# Edits to a helical minibinder against a Collinsella nucleotidyltransferase family protein

A methionine on a surface helix marks the chosen site of the target, a nucleotidyltransferase family protein from Collinsella. A proline, a leucine and phenylalanines extend this nonpolar patch, and glutamates line its edges. The starting design, a 66-residue minibinder, covers it with two helices.

Target sequence, possibly a single domain: MGCVIMASGTGSRFAAALGVAGGDEPSNKLFEELGASTVLGTTIDSVPPCYDVVVSTRWPAAAMVAEQHGTRFALHCGPQRSDSVRAGLGEGLGRDWQGCLFLPGDQPLVSRESFERLAEAFWRGPQYIHRLGWKGHPGSPVLFPARCFSDLMKLEGADGGSAVLRREGLPVKIVEAVSRAELLDIDVPDDLDVARAQLSGAVVLERESKEGRAS

Starting binder sequence: MKDYEEFLKLFMEVFSEFKEEIRKMKNPKQIKAFAKLFEKAAQEADSLTEEEFKEKLKKELEKIIQ

Backbone model:
Amino acid sequence: MGCVIMASGTGSRFAAALGVAGGDEPSNKLFEELGASTVLGTTIDSVPPCYDVVVSTRWPAAAMVAEQHGTRFALHCGPQRSDSVRAGLGEGLGRDWQGCLFLPGDQPLVSRESFERLAEAFWRGPQYIHRLGWKGHPGSPVLFPARCFSDLMKLEGADGGSAVLRREGLPVKIVEAVSRAELLDIDVPDDLDVARAQLSGAVVLERESKEGRAS
Amino acid sequence: MKDYEEFLKLFMEVFSEFKEEIRKMKNPKQIKAFAKLFEKAAQEADSLTEEEFKEKLKKELEKIIQ
Repeated sequence: MGCVIMASGTGSRFAAALGVAGGDEPSNKLFEELGASTVLGTTIDSVPPCYDVVVSTRWPAAAMVAEQHGTRFALHCGPQRSDSVRAGLGEGLGRDWQGCLFLPGDQPLVSRESFERLAEAFWRGPQYIHRLGWKGHPGSPVLFPARCFSDLMKLEGADGGSAVLRREGLPVKIVEAVSRAELLDIDVPDDLDVARAQLSGAVVLERESKEGRAS
Repeated sequence: MKDYEEFLKLFMEVFSEFKEEIRKMKNPKQIKAFAKLFEKAAQEADSLTEEEFKEKLKKELEKIIQ
């Protein structure tokens, strides 16, 4: 089972919210501090060992993060989302991947349980596309079976996995997240504050759950 | 320096020399600093030879690793 972490975004909305001119800089949001690492590093570390992980990026700094975390990367020069999909998925074509999960590099809060449920759902129904969702609302990451790889490799321009999802006759199953927070991607600085609170709150909630039953 | 593909090729040559040091880096501020320096170097690339660019990258990466 492969996992391509999509890490080629520019972060223009994040930069604009900080008052920095957007469009002139690579995404800084992936390299913002989260926990003991970066946003991207935290996202990499969230993926359990049942996935063969590749970071797909056009940014040298993201390749450095991948190396720092002991994870393979595909460094591509093309500026389009389809270039990033192709570069990442290309690393799996010789590795007997039965499916590939596409995870945004700015989505650090997906739980181990949800990743494992996505893989379990895939093995029960490998003909389907599986995606994480919340209360029936579909989100990311998205798990494509190997029969989709040819179509994904043929994407053009700004097209990503969503173009393949819209293809007629491809059935999609939603796997429910453990919480709404798992679907949070980091787009603006406030999202980073939410993510930090969730990581602290998860620790506090776990401790309170064990102690709060005494009352 | 002619295009982004050439930049990435030269980055990978330098990167391969420092892989063990990069794996030991613990401070995410170092990664952010490198991203800004690479972007600046890319803006200046038309005035640099391949060897000048690689030397500039090595110097900056050595500072960041320390």

All structures are computed, so every effect on binding is a prediction rather than a measurement. Each candidate is built from and compared with the parent, the best design up to that point. Edited residues always belong to the binder.

## 1. Phe15 to Met

Phe15, in the first helix, lies against target Met64, Glu67 and Phe73. With Met here, the candidate is a poorer predicted binder and is set aside. The new side chain touches target Ala63 and Met64, and losing the reach to Glu67 and Phe73 probably contributes to the decline.

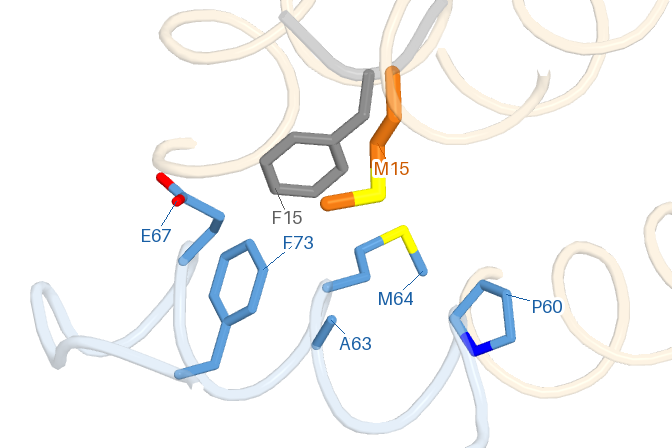
Phe15 to Met near target Met64, Glu67 and Phe73, with the old side chain gray, the new one orange and target residues blue. Here and below, any dashes link polar atoms that lie close in one sampled model; the text follows the consensus of the predictions, so the two can differ.

## 2. Tyr4 to Phe

Early in the first helix, Tyr4 hydrogen-bonds to the backbone of target Arg58 and rests against Arg58 and Cys77. The edit is predicted to be very harmful and is dropped. Phe4 touches target Phe14 and Cys77 but leaves Arg58. Since only a hydroxyl is removed, its hydrogen bond likely anchors this end of the helix.

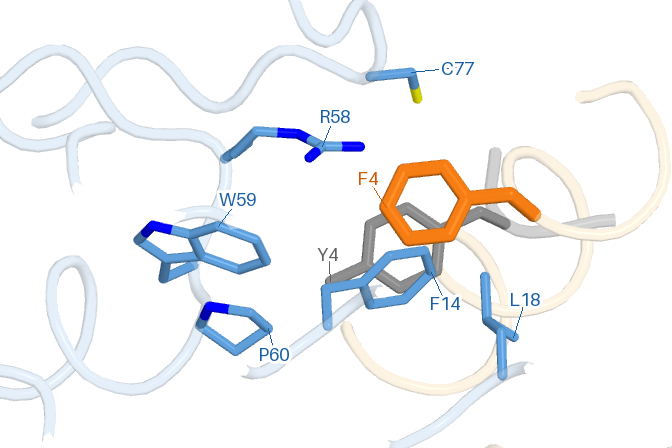
Tyr4 to Phe, shown with target Phe14, Arg58 and Cys77.

## 3. Met12 to Trp

Met12, in the first helix, meets target Phe73 and Leu75 on a strand. The Trp candidate comes out far behind in the prediction, so Met stays. Trp12 keeps both partners, but binder Phe11 loses target Leu75 and binder Ile22 loses target Glu67. The bulky, rigid ring may disturb how the helix sits.

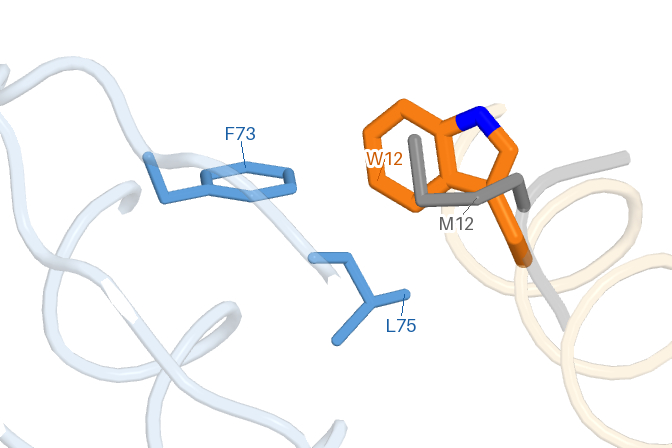
Met12 to Trp beside target Phe73 and Leu75.

## 4. Met1 to Gly, Phe34 to Met and Glu39 to His

Terminal Met1 has no lasting target contact. In the second helix, Phe34 touches target Pro60, Ala61 and Met64, and Glu39 touches target Glu25 and Pro26. This candidate is expected to be a stronger binder and becomes the parent.

Gly1 remains free, Met34 keeps only target Met64, and His39 meets target Asp24 and Pro26. Binder Phe7 and Phe38 gain target Pro60 and Ala61, respectively. Removing a negative charge beside an acidic loop plausibly helps, as may the repacking, but the edits cannot be credited separately.

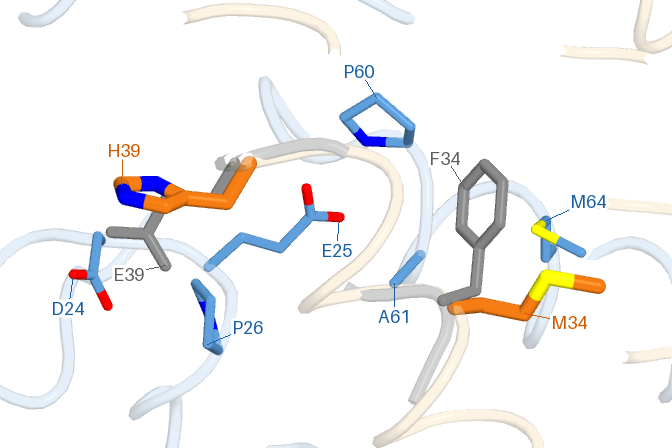
Glu39 to His and Phe34 to Met, with target Asp24, Glu25, Pro26, Pro60, Ala61 and Met64.

## 5. Phe7 to Lys and Phe15 to Gln

In the first helix, Phe7 leans on target Pro60, and Phe15 spans target Met64, Glu67 and Phe73. The pair of edits is predicted to be harmful and is not kept. Lys7 has no steady partner, and Gln15 only grazes target Pro60 and Met64. A new salt bridge from binder Lys19 to target Glu67 apparently cannot offset the lost nonpolar contact.

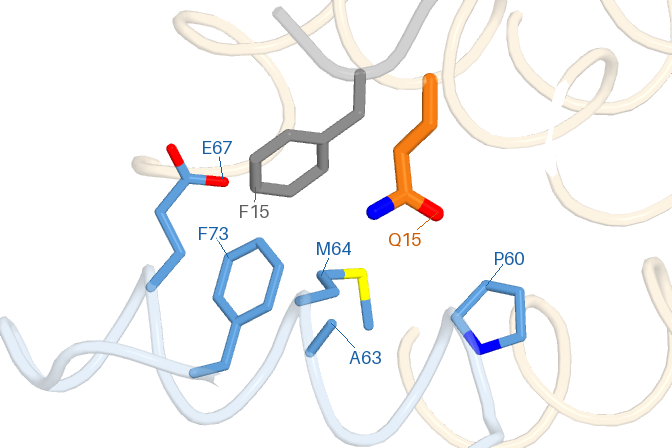
Phe15 to Gln among target Pro60, Met64, Glu67 and Phe73.

## 6. Lys19 to Arg

Lys19, in the first helix, rests against target Glu67. The edit is predicted to be harmless but brings no clear gain, and the parent stands. Arg19 forms a salt bridge with Glu67, perhaps adding little because the charge is unchanged and binder Arg23 already pairs with that glutamate.

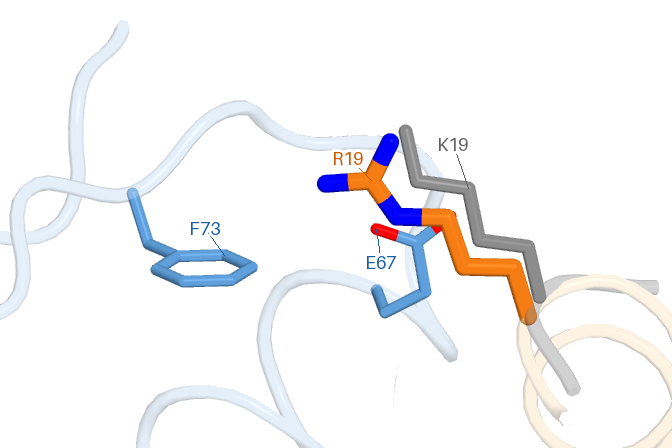
Lys19 to Arg near target Glu67 and Phe73.

## 7. Phe11 to Met, Met25 to His and Met34 to Val

Phe11, in the first helix, covers target Pro60, Met64 and Leu75. Loop residue Met25 hydrogen-bonds through its backbone to target Gln68, and Met34 touches target Met64. The candidate comes out about level in the prediction and is not adopted.

Met11 retains only Pro60, whereas His25 and Val34 preserve their predecessors' contacts. Binder Ile22 and Lys26 gain target Gln68, so losses and gains may cancel.

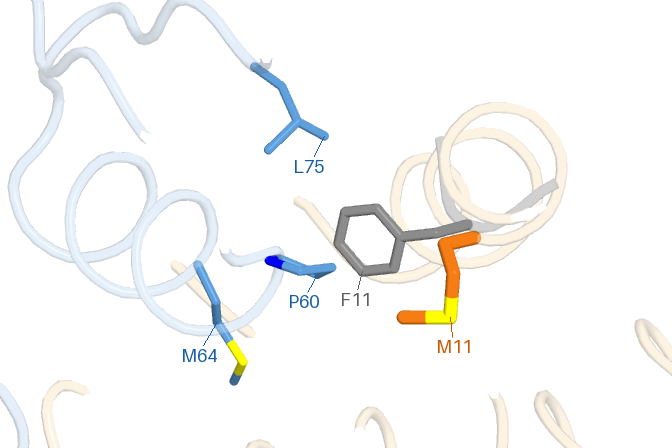
Phe11 to Met, with target Pro60, Met64 and Leu75.

## 8. Arg23 to His, Lys36 to Gly and Phe38 to Asp

Arg23, late in the first helix, forms a salt bridge with target Glu67. In the second helix, Lys36 touches target Pro26, and Phe38 lies against target Glu25, Pro60, Ala61 and Met64. The result is expected to be a much weaker binder and is discarded.

His23 trades the salt bridge for a hydrogen bond to the Glu67 backbone, and Gly36 loses contact. Asp38 stays by Pro60 and hydrogen-bonds to the Ala61 backbone, but puts a charge on a largely nonpolar patch. Glycine also tends to destabilize helices, so any of the three edits could contribute.

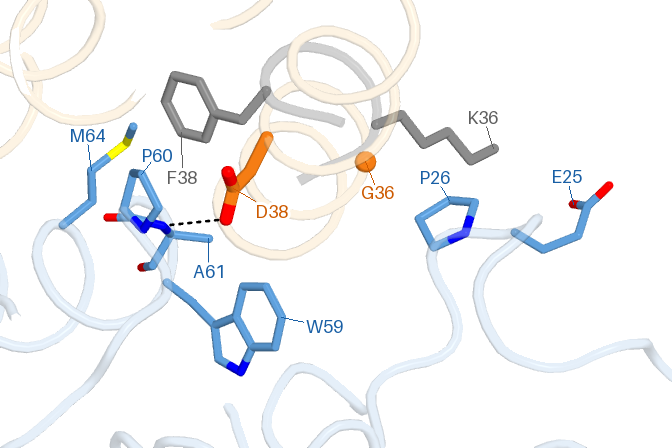
Phe38 to Asp and Lys36 to Gly, with target Glu25, Pro26, Pro60, Ala61 and Met64.

## 9. Ala35 to Asn and Phe38 to Lys

Ala35, in the second helix, sits against target Glu25 and Phe31, one turn from Phe38 and its patch around target Pro60. The candidate is a far poorer predicted binder, and the parent is retained. The model cannot place it reliably, so new contacts cannot be assigned. Two polar side chains may be incompatible with this nonpolar face.

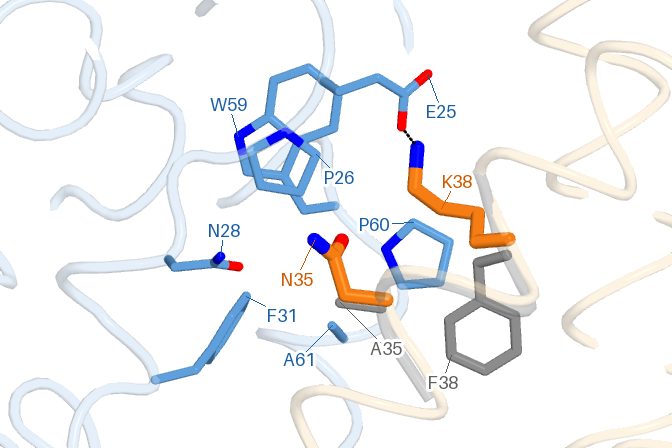
Ala35 to Asn and Phe38 to Lys, with target Glu25, Phe31, Pro60 and Ala61.

## 10. Ile22 to Asn, Ala35 to Leu and Leu61 to Met

Ile22, in the first helix, contacts target Met64 and Glu67, and Ala35 meets target Glu25 and Phe31. Leu61, in the third helix, only brushes target Met64. Together the edits are predicted to be very harmful, and none is kept.

Asn22 hydrogen-bonds to target Glu67 and the Met64 backbone, Leu35 touches target Phe14 and Phe31, and Met61 makes no steady contact. Binder Phe7, Phe11 and Phe15 each lose a partner, suggesting that added bulk at 35 or polarity at 22 shifts the fit.

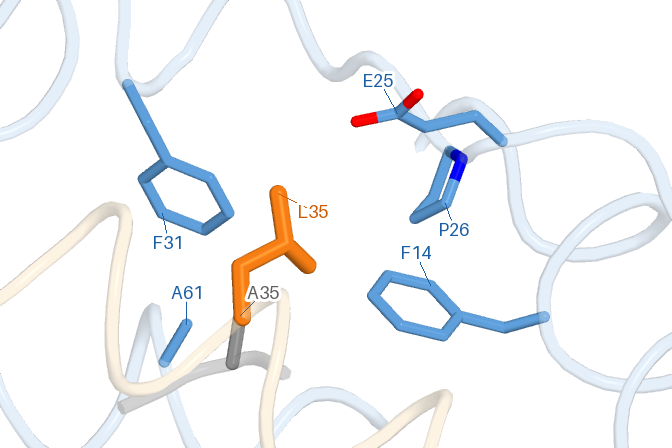
Ala35 to Leu near target Phe14, Glu25 and Phe31.

## 11. Lys19 to Arg and Ala35 to Phe

Lys19 touches target Glu67, while Ala35 faces target Glu25 and Phe31. This combination falls far behind in the prediction and is dropped.

Arg19 again bridges to Glu67. Phe35 reaches target Pro26, Ser27, Asn28, Phe31, Trp59 and Ala61, yet the first helix loses contacts with target Pro60, Phe73 and Leu75. Because Arg19 alone is neutral on this parent, Phe35 is the likely cause, perhaps acting as a wedge between the proteins.

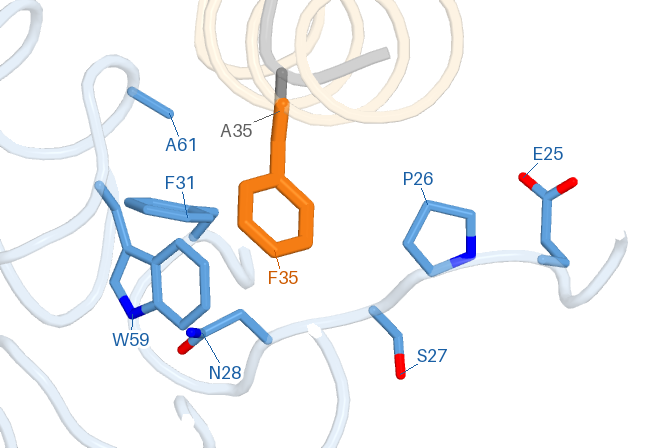
Ala35 to Phe amid target Pro26, Ser27, Asn28, Phe31, Trp59 and Ala61.

## 12. Met25 to Lys

Met25, in the loop between the first two helices, hydrogen-bonds through its backbone to target Gln68. The Lys candidate comes out ahead in the prediction and becomes the parent.

Lys25 makes the same bond, so its own contacts do not explain the gain. Nearby, binder Lys26, Ile31 and Lys32 gain contact with target His69, Met64 and Glu32, respectively. A small loop adjustment or added positive charge near an acidic surface may be responsible.

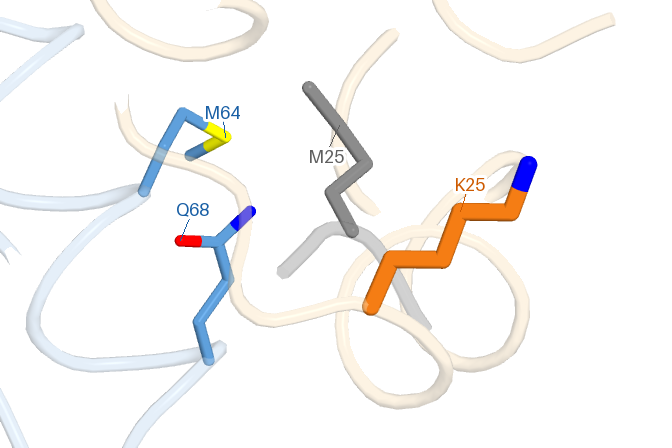
Met25 to Lys, with target Met64 and Gln68.

## 13. Phe15 to Arg and Lys19 to Arg

Phe15 lies against target Met64, Glu67 and Phe73, and Lys19 touches Glu67 from the next helical turn. The candidate is a better predicted binder, and both edits pass into the parent.

Both arginines form salt bridges with Glu67. Unlike Met or Gln at this position, Arg15 also keeps contact with Phe73. The earlier neutral result for Arg19 points toward Arg15 or the pairing, although Arg15 is not tested alone.

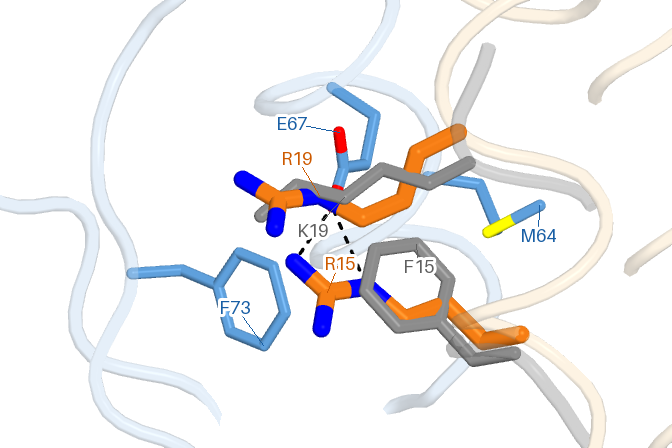
Phe15 to Arg and Lys19 to Arg near target Met64, Glu67 and Phe73.

## 14. Tyr4 to Arg, Arg15 to Leu and Phe38 to Leu

Tyr4 hydrogen-bonds to the target Arg58 backbone and touches target Cys77. Arg15 engages target Glu67 and Phe73, and Phe38 covers target Pro60, Ala61 and Met64. The candidate is expected to be a much weaker binder and is set aside.

Arg4 keeps the hydrogen bond but brings a like charge close to Arg58. Leu15 touches both former partners without a salt bridge, and Leu38 no longer reaches Met64. Each is a plausible cost, and their shares are unknown.

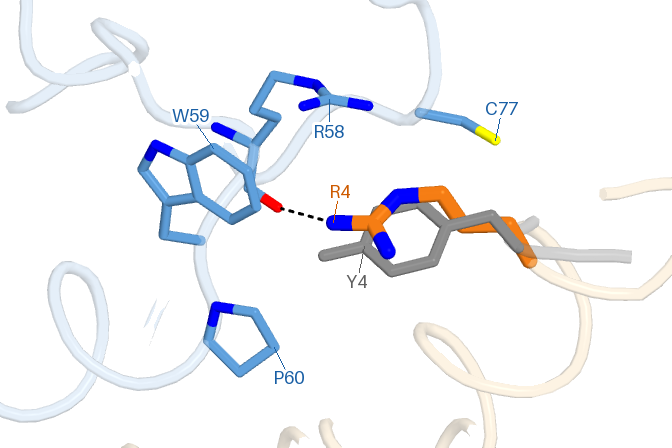
Tyr4 to Arg beside target Arg58 and Cys77.

## 15. Ile22 to Val

Ile22 rests against target Met64, Glu67 and Gln68. Shortening it leaves predicted binding about the same, and the parent stands. Val22 keeps the same partners, suggesting that a smaller branched, nonpolar side chain is sufficient.

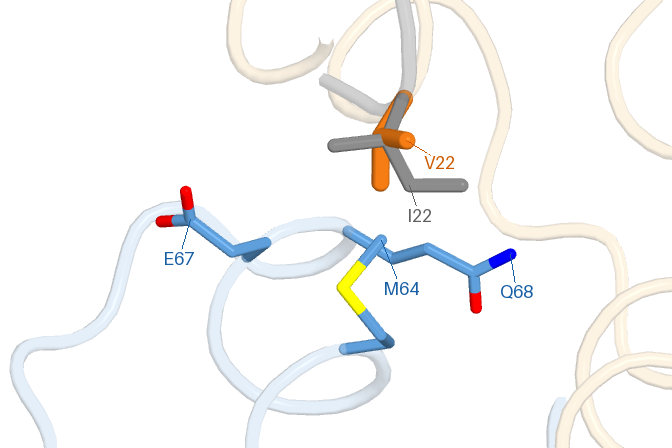
Ile22 to Val, with target Met64, Glu67 and Gln68.

## 16. Lys32 to Arg and Ala35 to Tyr

In the second helix, Lys32 touches target Phe31 and forms a salt bridge with target Glu32, while Ala35 meets target Glu25 and Phe31. The edits yield a poorer predicted binder and are not kept.

Arg32 exchanges the salt bridge for a hydrogen bond to the Phe31 backbone. Tyr35 reaches the same target residues as Phe35 in candidate 11, while binder Phe11 loses target Ala63 and Met64. Crowding may again be involved, though the lost bridge could also matter.

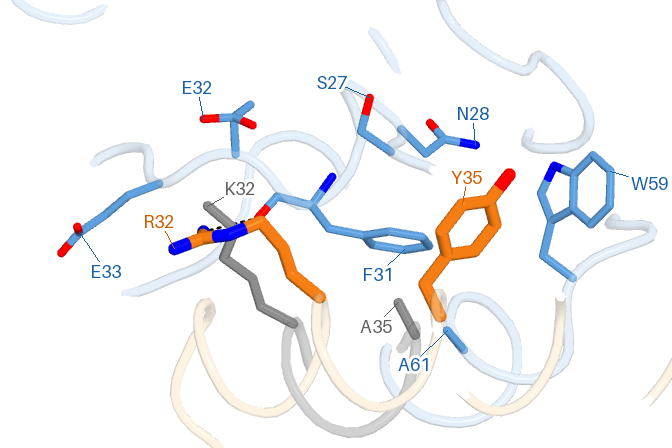
Ala35 to Tyr and Lys32 to Arg, with target Asn28, Phe31, Glu32 and Trp59.

## The resulting design and what the target favors

Candidate 13 is the best overall, a far better predicted binder than the start, with a confidently modelled interface. It carries Gly1, Arg15, Arg19, Lys25, Met34 and His39.

Final binder sequence: GKDYEEFLKLFMEVRSEFREEIRKKKNPKQIKAMAKLFHKAAQEADSLTEEEFKEKLKKELEKIIQ

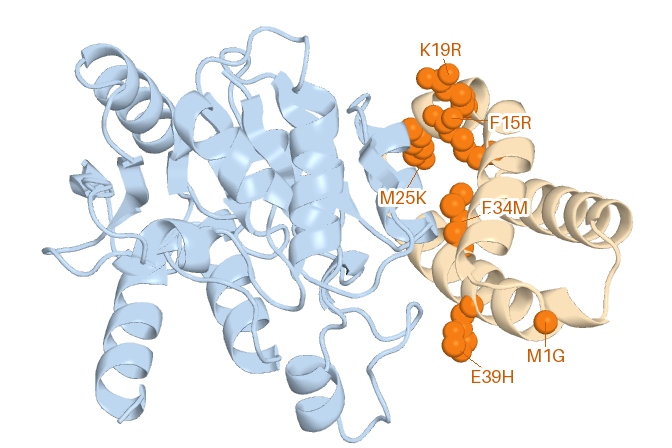
The final complex, with the target pale blue, the binder pale orange and side chains that differ from the start as orange spheres.

The predictions favor a nonpolar center. Binder Phe7, Leu8, Phe11, Met12, Ile31, Met34 and Phe38 cover target Phe31, Pro60, Met64, Phe73 and Leu75. At one end, Tyr4 supplies a hydroxyl to the target Arg58 backbone. Ile or Val serves at position 22.

Around this center, the predictions favor positive charge facing acidic residues. Binder Arg15, Arg19 and Arg23 pair with target Glu67, and binder Lys26, Lys29 and Lys32 pair with target Asp45, Glu33 and Glu32, respectively. Lys is preferred to Met at 25, and His39 accompanies a predicted gain beside the target's acidic loop.

They disfavor removing the Tyr4 hydroxyl, enlarging Met12 to Trp and placing Met at 15. Every candidate that enlarges Ala35 or replaces Phe38 also falls behind, although always with other edits present. Keeping position 35 small and position 38 aromatic is therefore the choice the predictions support, even where a larger residue at 35 would touch more of the target.